# Fitting a minibinder to a ribbon-helix-helix protein

An arginine stands out among the largely nonpolar helix residues of this site, offering a positive charge beside valines, leucines and a phenylalanine. The target is a ribbon-helix-helix domain-containing protein from Alphaproteobacteria, and its designed partner is a 72-residue minibinder.

Target sequence: MTSIYHPPVKRSIEIAGHKTSISLEPLFWDLLRQCALRENVPINALVARIDAERLEADTPPGLASAIRVWLVAALP

Starting binder sequence: MSEEEAERAYRAVLERFLRSGEGWAEKFIELIRYGKRYPKVREHLIRIVREHPEKMGLNAFEAEAMIAVLRR

Here is the predicted structure of the unmutated complex.
Amino acid sequence: MTSIYHPPVKRSIEIAGHKTSISLEPLFWDLLRQCALRENVPINALVARIDAERLEADTPPGLASAIRVWLVAALP
Amino acid sequence: MSEEEAERAYRAVLERFLRSGEGWAEKFIELIRYGKRYPKVREHLIRIVREHPEKMGLNAFEAEAMIAVLRR
Repeated sequence: MTSIYHPPVKRSIEIAGHKTSISLEPLFWDLLRQCALRENVPINALVARIDAERLEADTPPGLASAIRVWLVAALP
Repeated sequence: MSEEEAERAYRAVLERFLRSGEGWAEKFIELIRYGKRYPKVREHLIRIVREHPEKMGLNAFEAEAMIAVLRR
């Protein structure tokens, strides 16, 4: 049984001049903002880097999945 | 916290995680933190993620990636 409490929130992020729609749980949005601040870059720049990195995989994952994985891997 | 205390806390969080999707992201992060720090928790969590990724709310990519994160 799965509850929808804290459902993903959809936001538009600009990547390479194009708007991309991304759905992430609020906690992951917060973590993404924190990582971007720590690296002193805008959120969309960090997302663009993750997007480029996921495309190097043999079977590229969806962007939201790549972001979640990236954020968990970056946990202290 | 001792490893035994950590295993008990981990099991409590895991039980709540598997019963309800409420607070999924928060609980999931907590489970990962236990697995990164405590080897017995890590082994147990990796097995669940590998065998039952859907119970964790993970697709196949996320499951393999989480196993890799836990093994680092």

Every structure and binding effect here is computed, with nothing measured.

At the start, the binder's helix 2 lies against target L27 and F28, and the loop before it reaches target Y5. Helix 4 follows the target helix from S65 to A73, which includes that arginine, R68. Each round alters the best design so far, and residues belong to the binder unless marked as the target's.

## Round 1

How does G21→Y/F61→I alter the interaction between binder and target?

The predicted interaction is greatly diminished. Loop residue G21 only grazes target Y5, whereas F61 in helix 4 rests against target P61, S65, A66 and V69. The variant cannot be placed reliably. Isoleucine may cover that patch less well than a flat ring, though losing a flexible glycine could also matter.

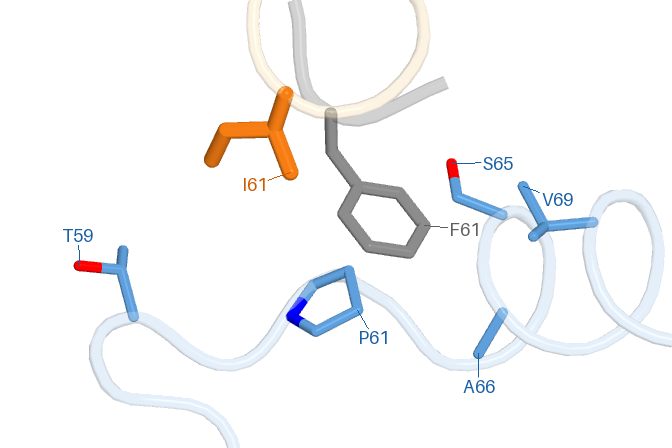
F61→I laid onto the earlier design's pose near target P61, S65, A66 and V69, with the old side chain gray, the new one orange and target residues blue. Throughout, dashed lines are the polar contacts of just the one model drawn; a bond that most other predictions lack is treated as absent in the text.

## Round 2

Where does E22→G/E26→F/N59→D belong: stronger binder, weaker binder or no change?

Weaker binder, by a wide predicted margin. Beforehand, loop residue E22 meets target Y5, E26 in helix 2 meets target L27, and loop residue N59 hydrogen-bonds to target S65. No dependable arrangement emerges afterward. Glycine removes the side chain at 22 and aspartate cannot donate a hydrogen bond as asparagine can, but neither effect is isolated.

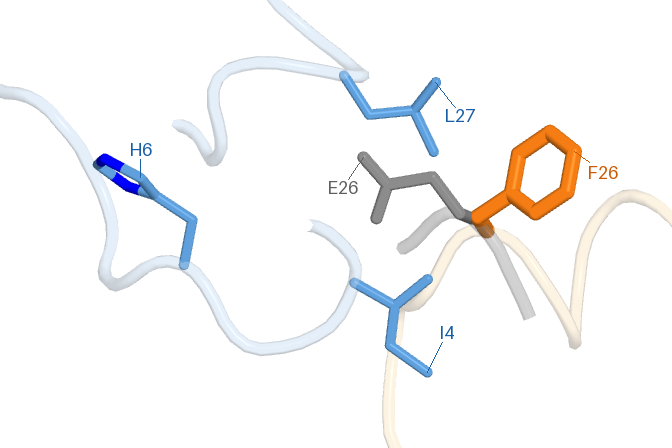
E26→F with target I4, H6 and L27.

## Round 3

Would the R19→Y/G23→N/E26→Q variant lose grip on the target?

Yes, its grip is predicted to loosen. Position 19 in helix 1 makes no lasting contact either way, and Q26 keeps the contact with target L27. G23 only brushes target Y5 and H6, while N23 forms a backbone-to-backbone hydrogen bond with target I4. However, F61 loses target A66, so the new bond may come at a cost in packing.

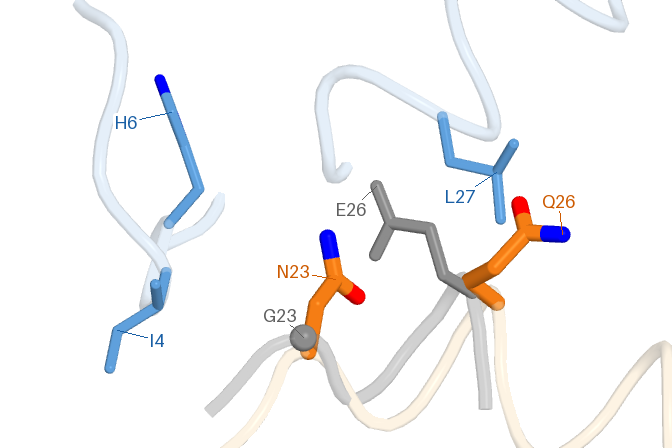
G23→N/E26→Q with target I4, H6 and L27.

## Round 4

Does E22→H/F61→L weaken the interaction?

Yes, it sharply weakens the modelled interaction. E22 originally touches target Y5, and F61 covers the patch around target A66; the variant's placement is uncertain. Leucine keeps position 61 hydrophobic, as isoleucine does, which hints that shape matters too. The histidine may share the blame.

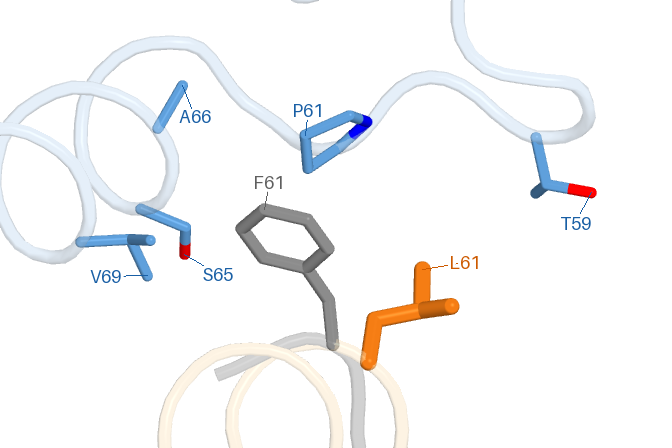
F61→L laid onto the earlier design's pose near target P61, S65, A66 and V69.

## Round 5

What does R19→E/E22→G/K36→R do to the interaction?

The computed interaction is diminished. Position 19 still has no steady partner, and G22 gives up target Y5. In helix 2, the hydrogen bond from K36 to the backbone of target L75 becomes one from R36 to that of target P76. Elsewhere, W24 loses target E25 and F61 loses target A66. Reduced packing is a plausible cause.

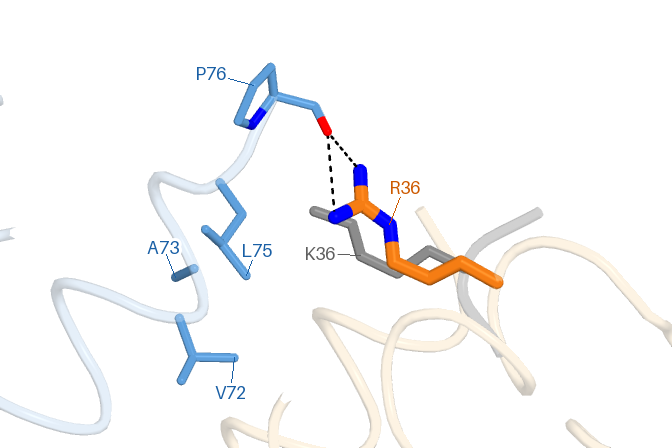
K36→R with target V72, A73, L75 and P76.

## Round 6

Is F61→W/M66→F a stronger binder, a weaker binder or no different?

A stronger binder, by prediction. Both helix 4 positions keep their partners: W61 lies against target P61, S65, A66 and V69, and F66 against target V69 and V72. Larger aromatic side chains probably cover this mostly nonpolar surface more fully, outweighing the lost hydrogen bond from N59 to target S65. Neither substitution can be credited alone, and both carry forward.

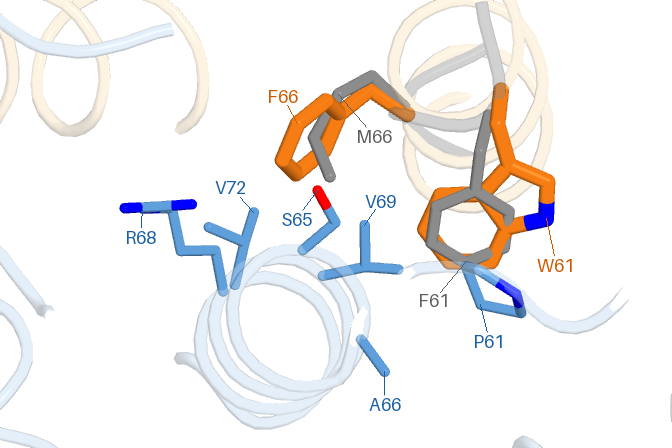
F61→W/M66→F with target P61, S65, A66, R68, V69 and V72.

## Round 7

If I29→R/E62→G were made, would the binder lose grip?

Yes, its expected grip would loosen greatly. I29 in helix 2 sits against target L27, F28 and L75, while E62 in helix 4 hydrogen-bonds to target S65 and forms a salt bridge with target R68. The variant finds no convincing placement. Putting charge into a hydrophobic patch and deleting a charge pair could each be costly.

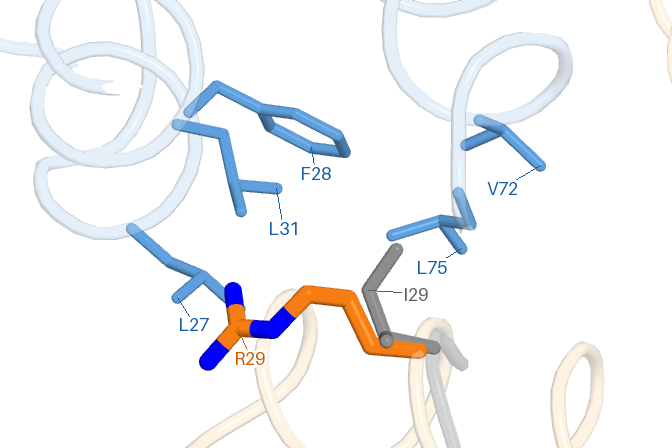
I29→R laid onto the earlier design's pose near target L27, F28 and L75.

## Round 8

Is the interaction weakened by A25→S/V41→A?

Yes, the predicted interaction is much weaker. A25 in helix 2 nestles against target E25, L27 and F28, but S25 only skims target L27, which I29 also loses. W24 gains target R68 and K36 bonds to the backbone of target A73, without making up the difference. A hydroxyl may fit poorly in this snug spot. Position 41 has no steady target contact either way, but shrinking it could disturb helix 3.

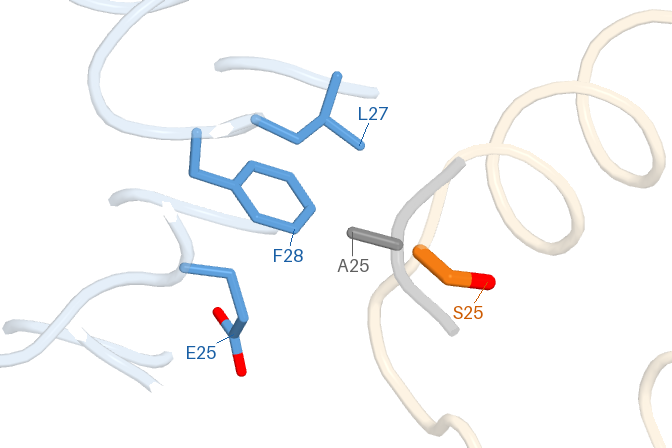
A25→S with target E25, L27 and F28.

## Round 9

How does I32→Y/W61→Y/R72→I change the interaction?

The modelled interaction is severely diminished. Beforehand, I32 in helix 2 touches target V72, W61 covers the patch around target A66, and terminal R72 hydrogen-bonds to the backbone of target A73. The new contacts cannot be assigned reliably. Keeping a ring at 61 is not enough here, perhaps because Y32 crowds its neighbors or because the isoleucine side chain cannot hydrogen-bond.

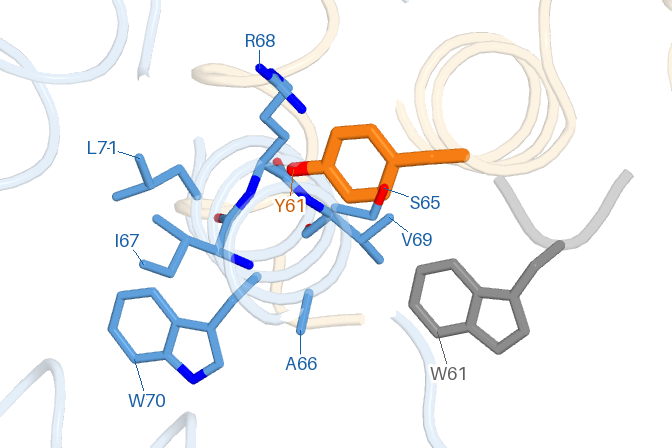
W61→Y laid onto the earlier design's pose near target S65, A66 and V69.

## Round 10

Which bin fits F66→E/R72→L: stronger binder, weaker binder or no change?

A far weaker binder, as computed. F66 covers target V69 and V72, and R72 bonds to the backbone of target A73, but the variant has no trustworthy bound structure. A carboxylate against valines would shed water without finding a partner, and leucine lacks arginine's hydrogen-bond donors.

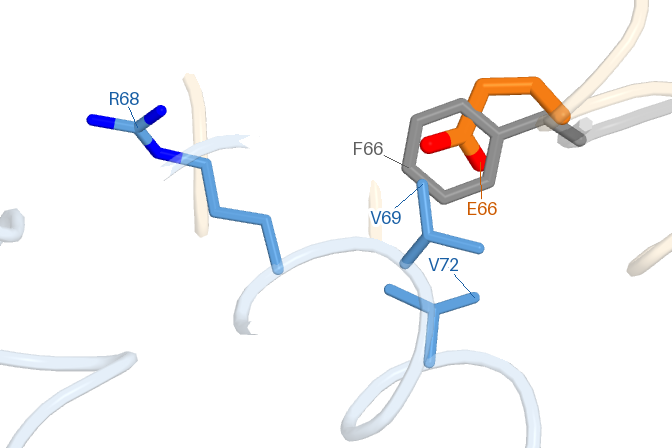
F66→E laid onto the earlier design's pose near target R68, V69 and V72.

## Round 11

Would G23→L/V69→I loosen the binder's grip?

No, its grip is predicted to tighten. Where glycine only brushes target Y5 and H6, L23 settles against target I4 and H6. In helix 4, I69 keeps valine's contacts with target V72 and A73, and N59 regains its hydrogen bond to target S65. Added nonpolar surface at either position may improve the fit. Both substitutions join the best design so far.

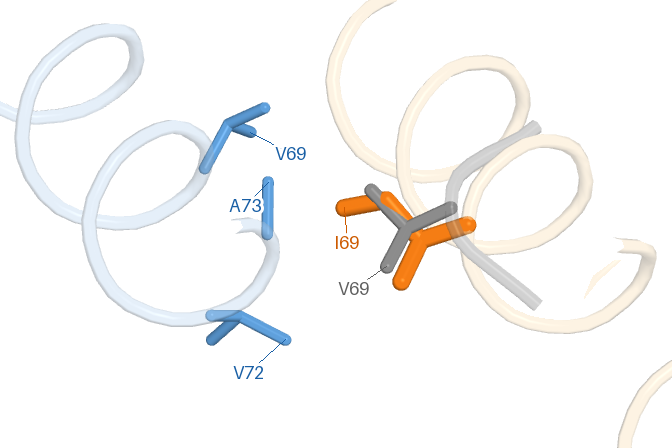
Binder V69→I with target V69, V72 and A73.

## Round 12

Does F17→L/I32→M/K36→F weaken the interaction between binder and target?

No, the predicted interaction tightens greatly. Position 17 in helix 1 has no steady target contact before or after, and M32 retains target V72. F36 trades lysine's hydrogen bond to the backbone of target L75 for a glancing touch on target V72 and L75. These local contacts do not explain the gain.

Farther away, L23 exchanges target H6 for target R68, and W24 leaves target F28 to lie against target I4 and hydrogen-bond to its backbone. I29 loses target L75. The loop may now be better seated, though no single substitution can claim this. All three carry forward.

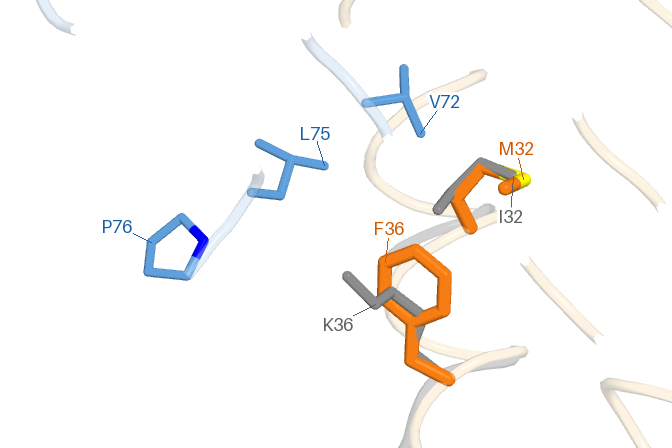
I32→M/K36→F with target V72, L75 and P76.

## Round 13

What effect does R16→H/A25→K/W61→I have on the interaction?

The computed interaction is greatly diminished. R16 in helix 1 has no steady target partner, but A25 fits against target E25, L27 and F28, and W61 spans the patch around target A66. The variant's position is unresolved. Lysine may be too long for alanine's space, and isoleucine too small for tryptophan's.

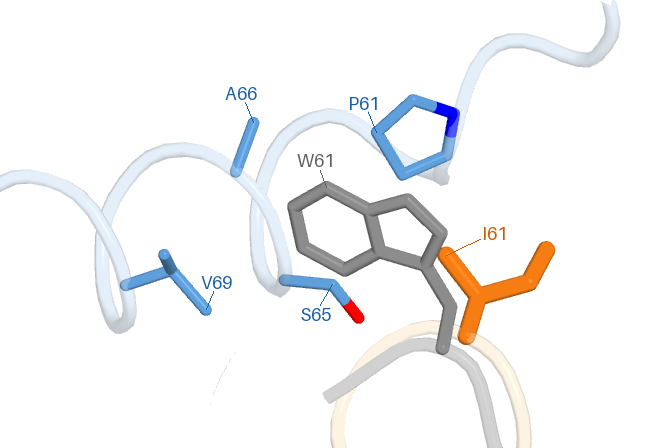
W61→I laid onto the earlier design's pose near target P61, S65, A66 and V69.

## Round 14

Does E62→L/I69→L count as a stronger binder, a weaker binder or no change?

A much weaker predicted binder. E62 pairs with target S65 and R68, and I69 rests on target V72 and A73; the variant yields no reliable complex. Like glycine, leucine at 62 cannot supply the salt bridge or side-chain hydrogen bond. That seems the likelier cause, though altered branching at 69 may contribute.

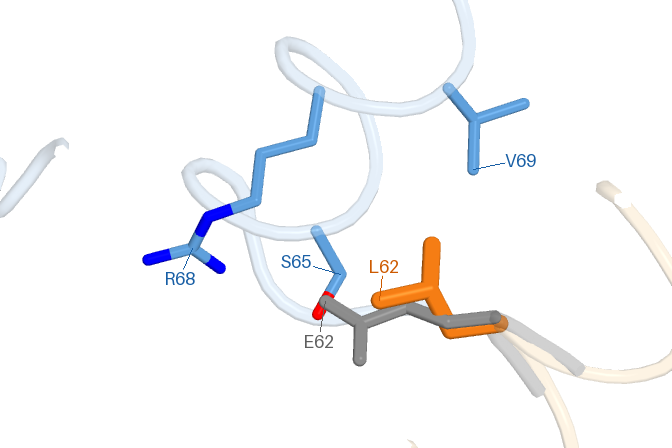
E62→L laid onto the earlier design's pose near target S65, R68 and V69.

## Round 15

Would a binder carrying N59→Q/F66→N lose grip?

Yes, its modelled grip would loosen sharply. N59 hydrogen-bonds to target S65 and F66 covers target V69 and V72, while the variant's contacts remain uncertain. Small, polar asparagine probably suits those valines poorly, and the longer glutamine may misplace the amide at 59.

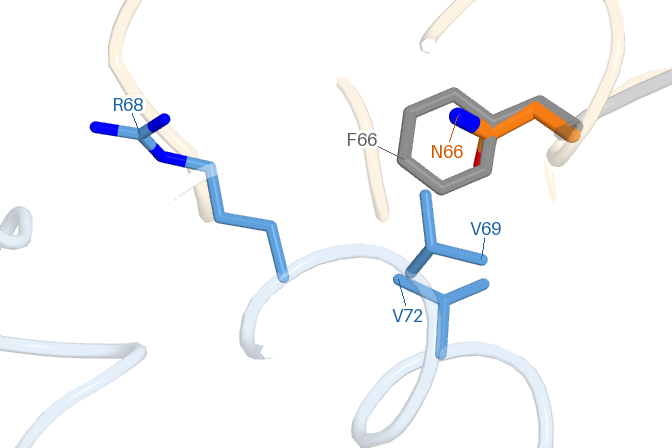
F66→N laid onto the earlier design's pose near target R68, V69 and V72.

## Round 16

Does E22→D/L23→V weaken the interaction?

Yes, the predicted weakening is large. E22 reaches target Y5 and L23 reaches target R68, but the variant cannot be positioned with confidence. Both substitutions preserve chemical character while shortening the side chain, suggesting that reach or backbone preference matters in this loop.

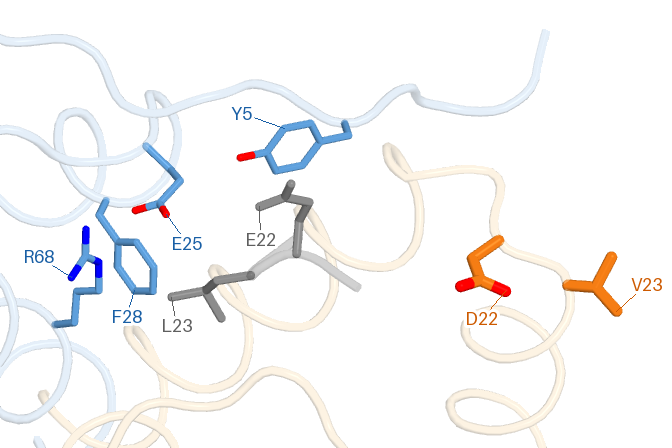
E22→D/L23→V laid onto the earlier design's pose near target Y5, E25, F28 and R68.

## Round 17

How is the interaction altered by A25→L/I29→E/F66→I?

It is greatly diminished in the prediction. A25 and I29 share target L27 and F28, and F66 lies over target V69 and V72. No credible placement emerges for the variant. Crowding at 25, buried charge at 29 and loss of the ring at 66 are all possible causes.

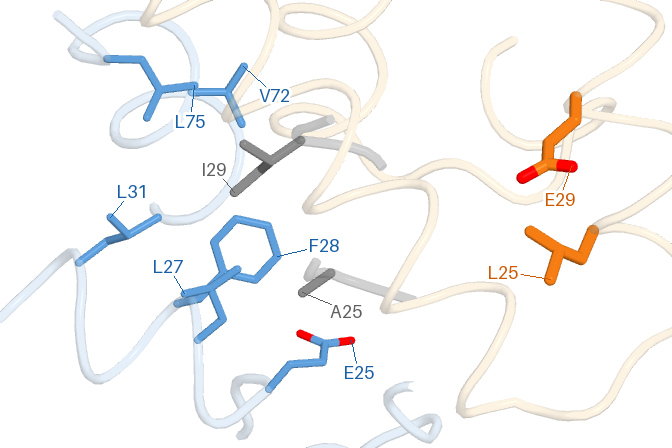
A25→L/I29→E laid onto the earlier design's pose near target E25, L27 and F28.

## What the target wants

The best design overall comes from round 12 and is predicted to bind far better than the start. It carries F17→L/G23→L/I32→M/K36→F/F61→W/M66→F/V69→I.

Final sequence: MSEEEAERAYRAVLERLLRSGELWAEKFIELMRYGFRYPKVREHLIRIVREHPEKMGLNAWEAEAFIAILRR

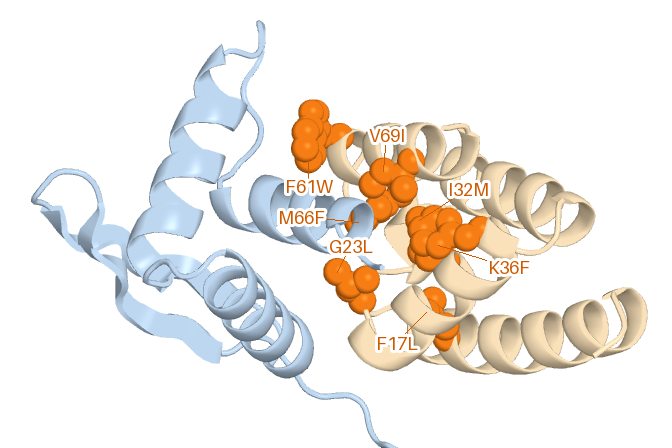
The whole final complex, with the target pale blue, the binder pale orange and side chains that differ from the start as orange spheres.

Along helix 4, the predictions favor broad hydrophobic coverage: tryptophan at 61 over target P61, S65, A66 and V69, phenylalanine at 66 over target V69 and V72, and isoleucine at 69 beside target V72 and A73. They also favor keeping the polar partners, E62 for target R68 and both E62 and N59 for target S65.

In helix 2, they favor small A25 and nonpolar I29 against target L27 and F28, with M32 and F36 near target V72. In the preceding loop, E22, L23 and W24 offer side chains long enough to reach target Y5, R68 and I4, respectively. R33 and R72 add hydrogen bonds to the target backbone at P76 and A73.

The predictions disfavor variants with larger or polar residues at 25, charge at 29, nonaromatic residues at 61 or 66, no carboxylate at 62, or shortened side chains at 22 and 23. Because every round combines substitutions, each single-position preference remains an inference.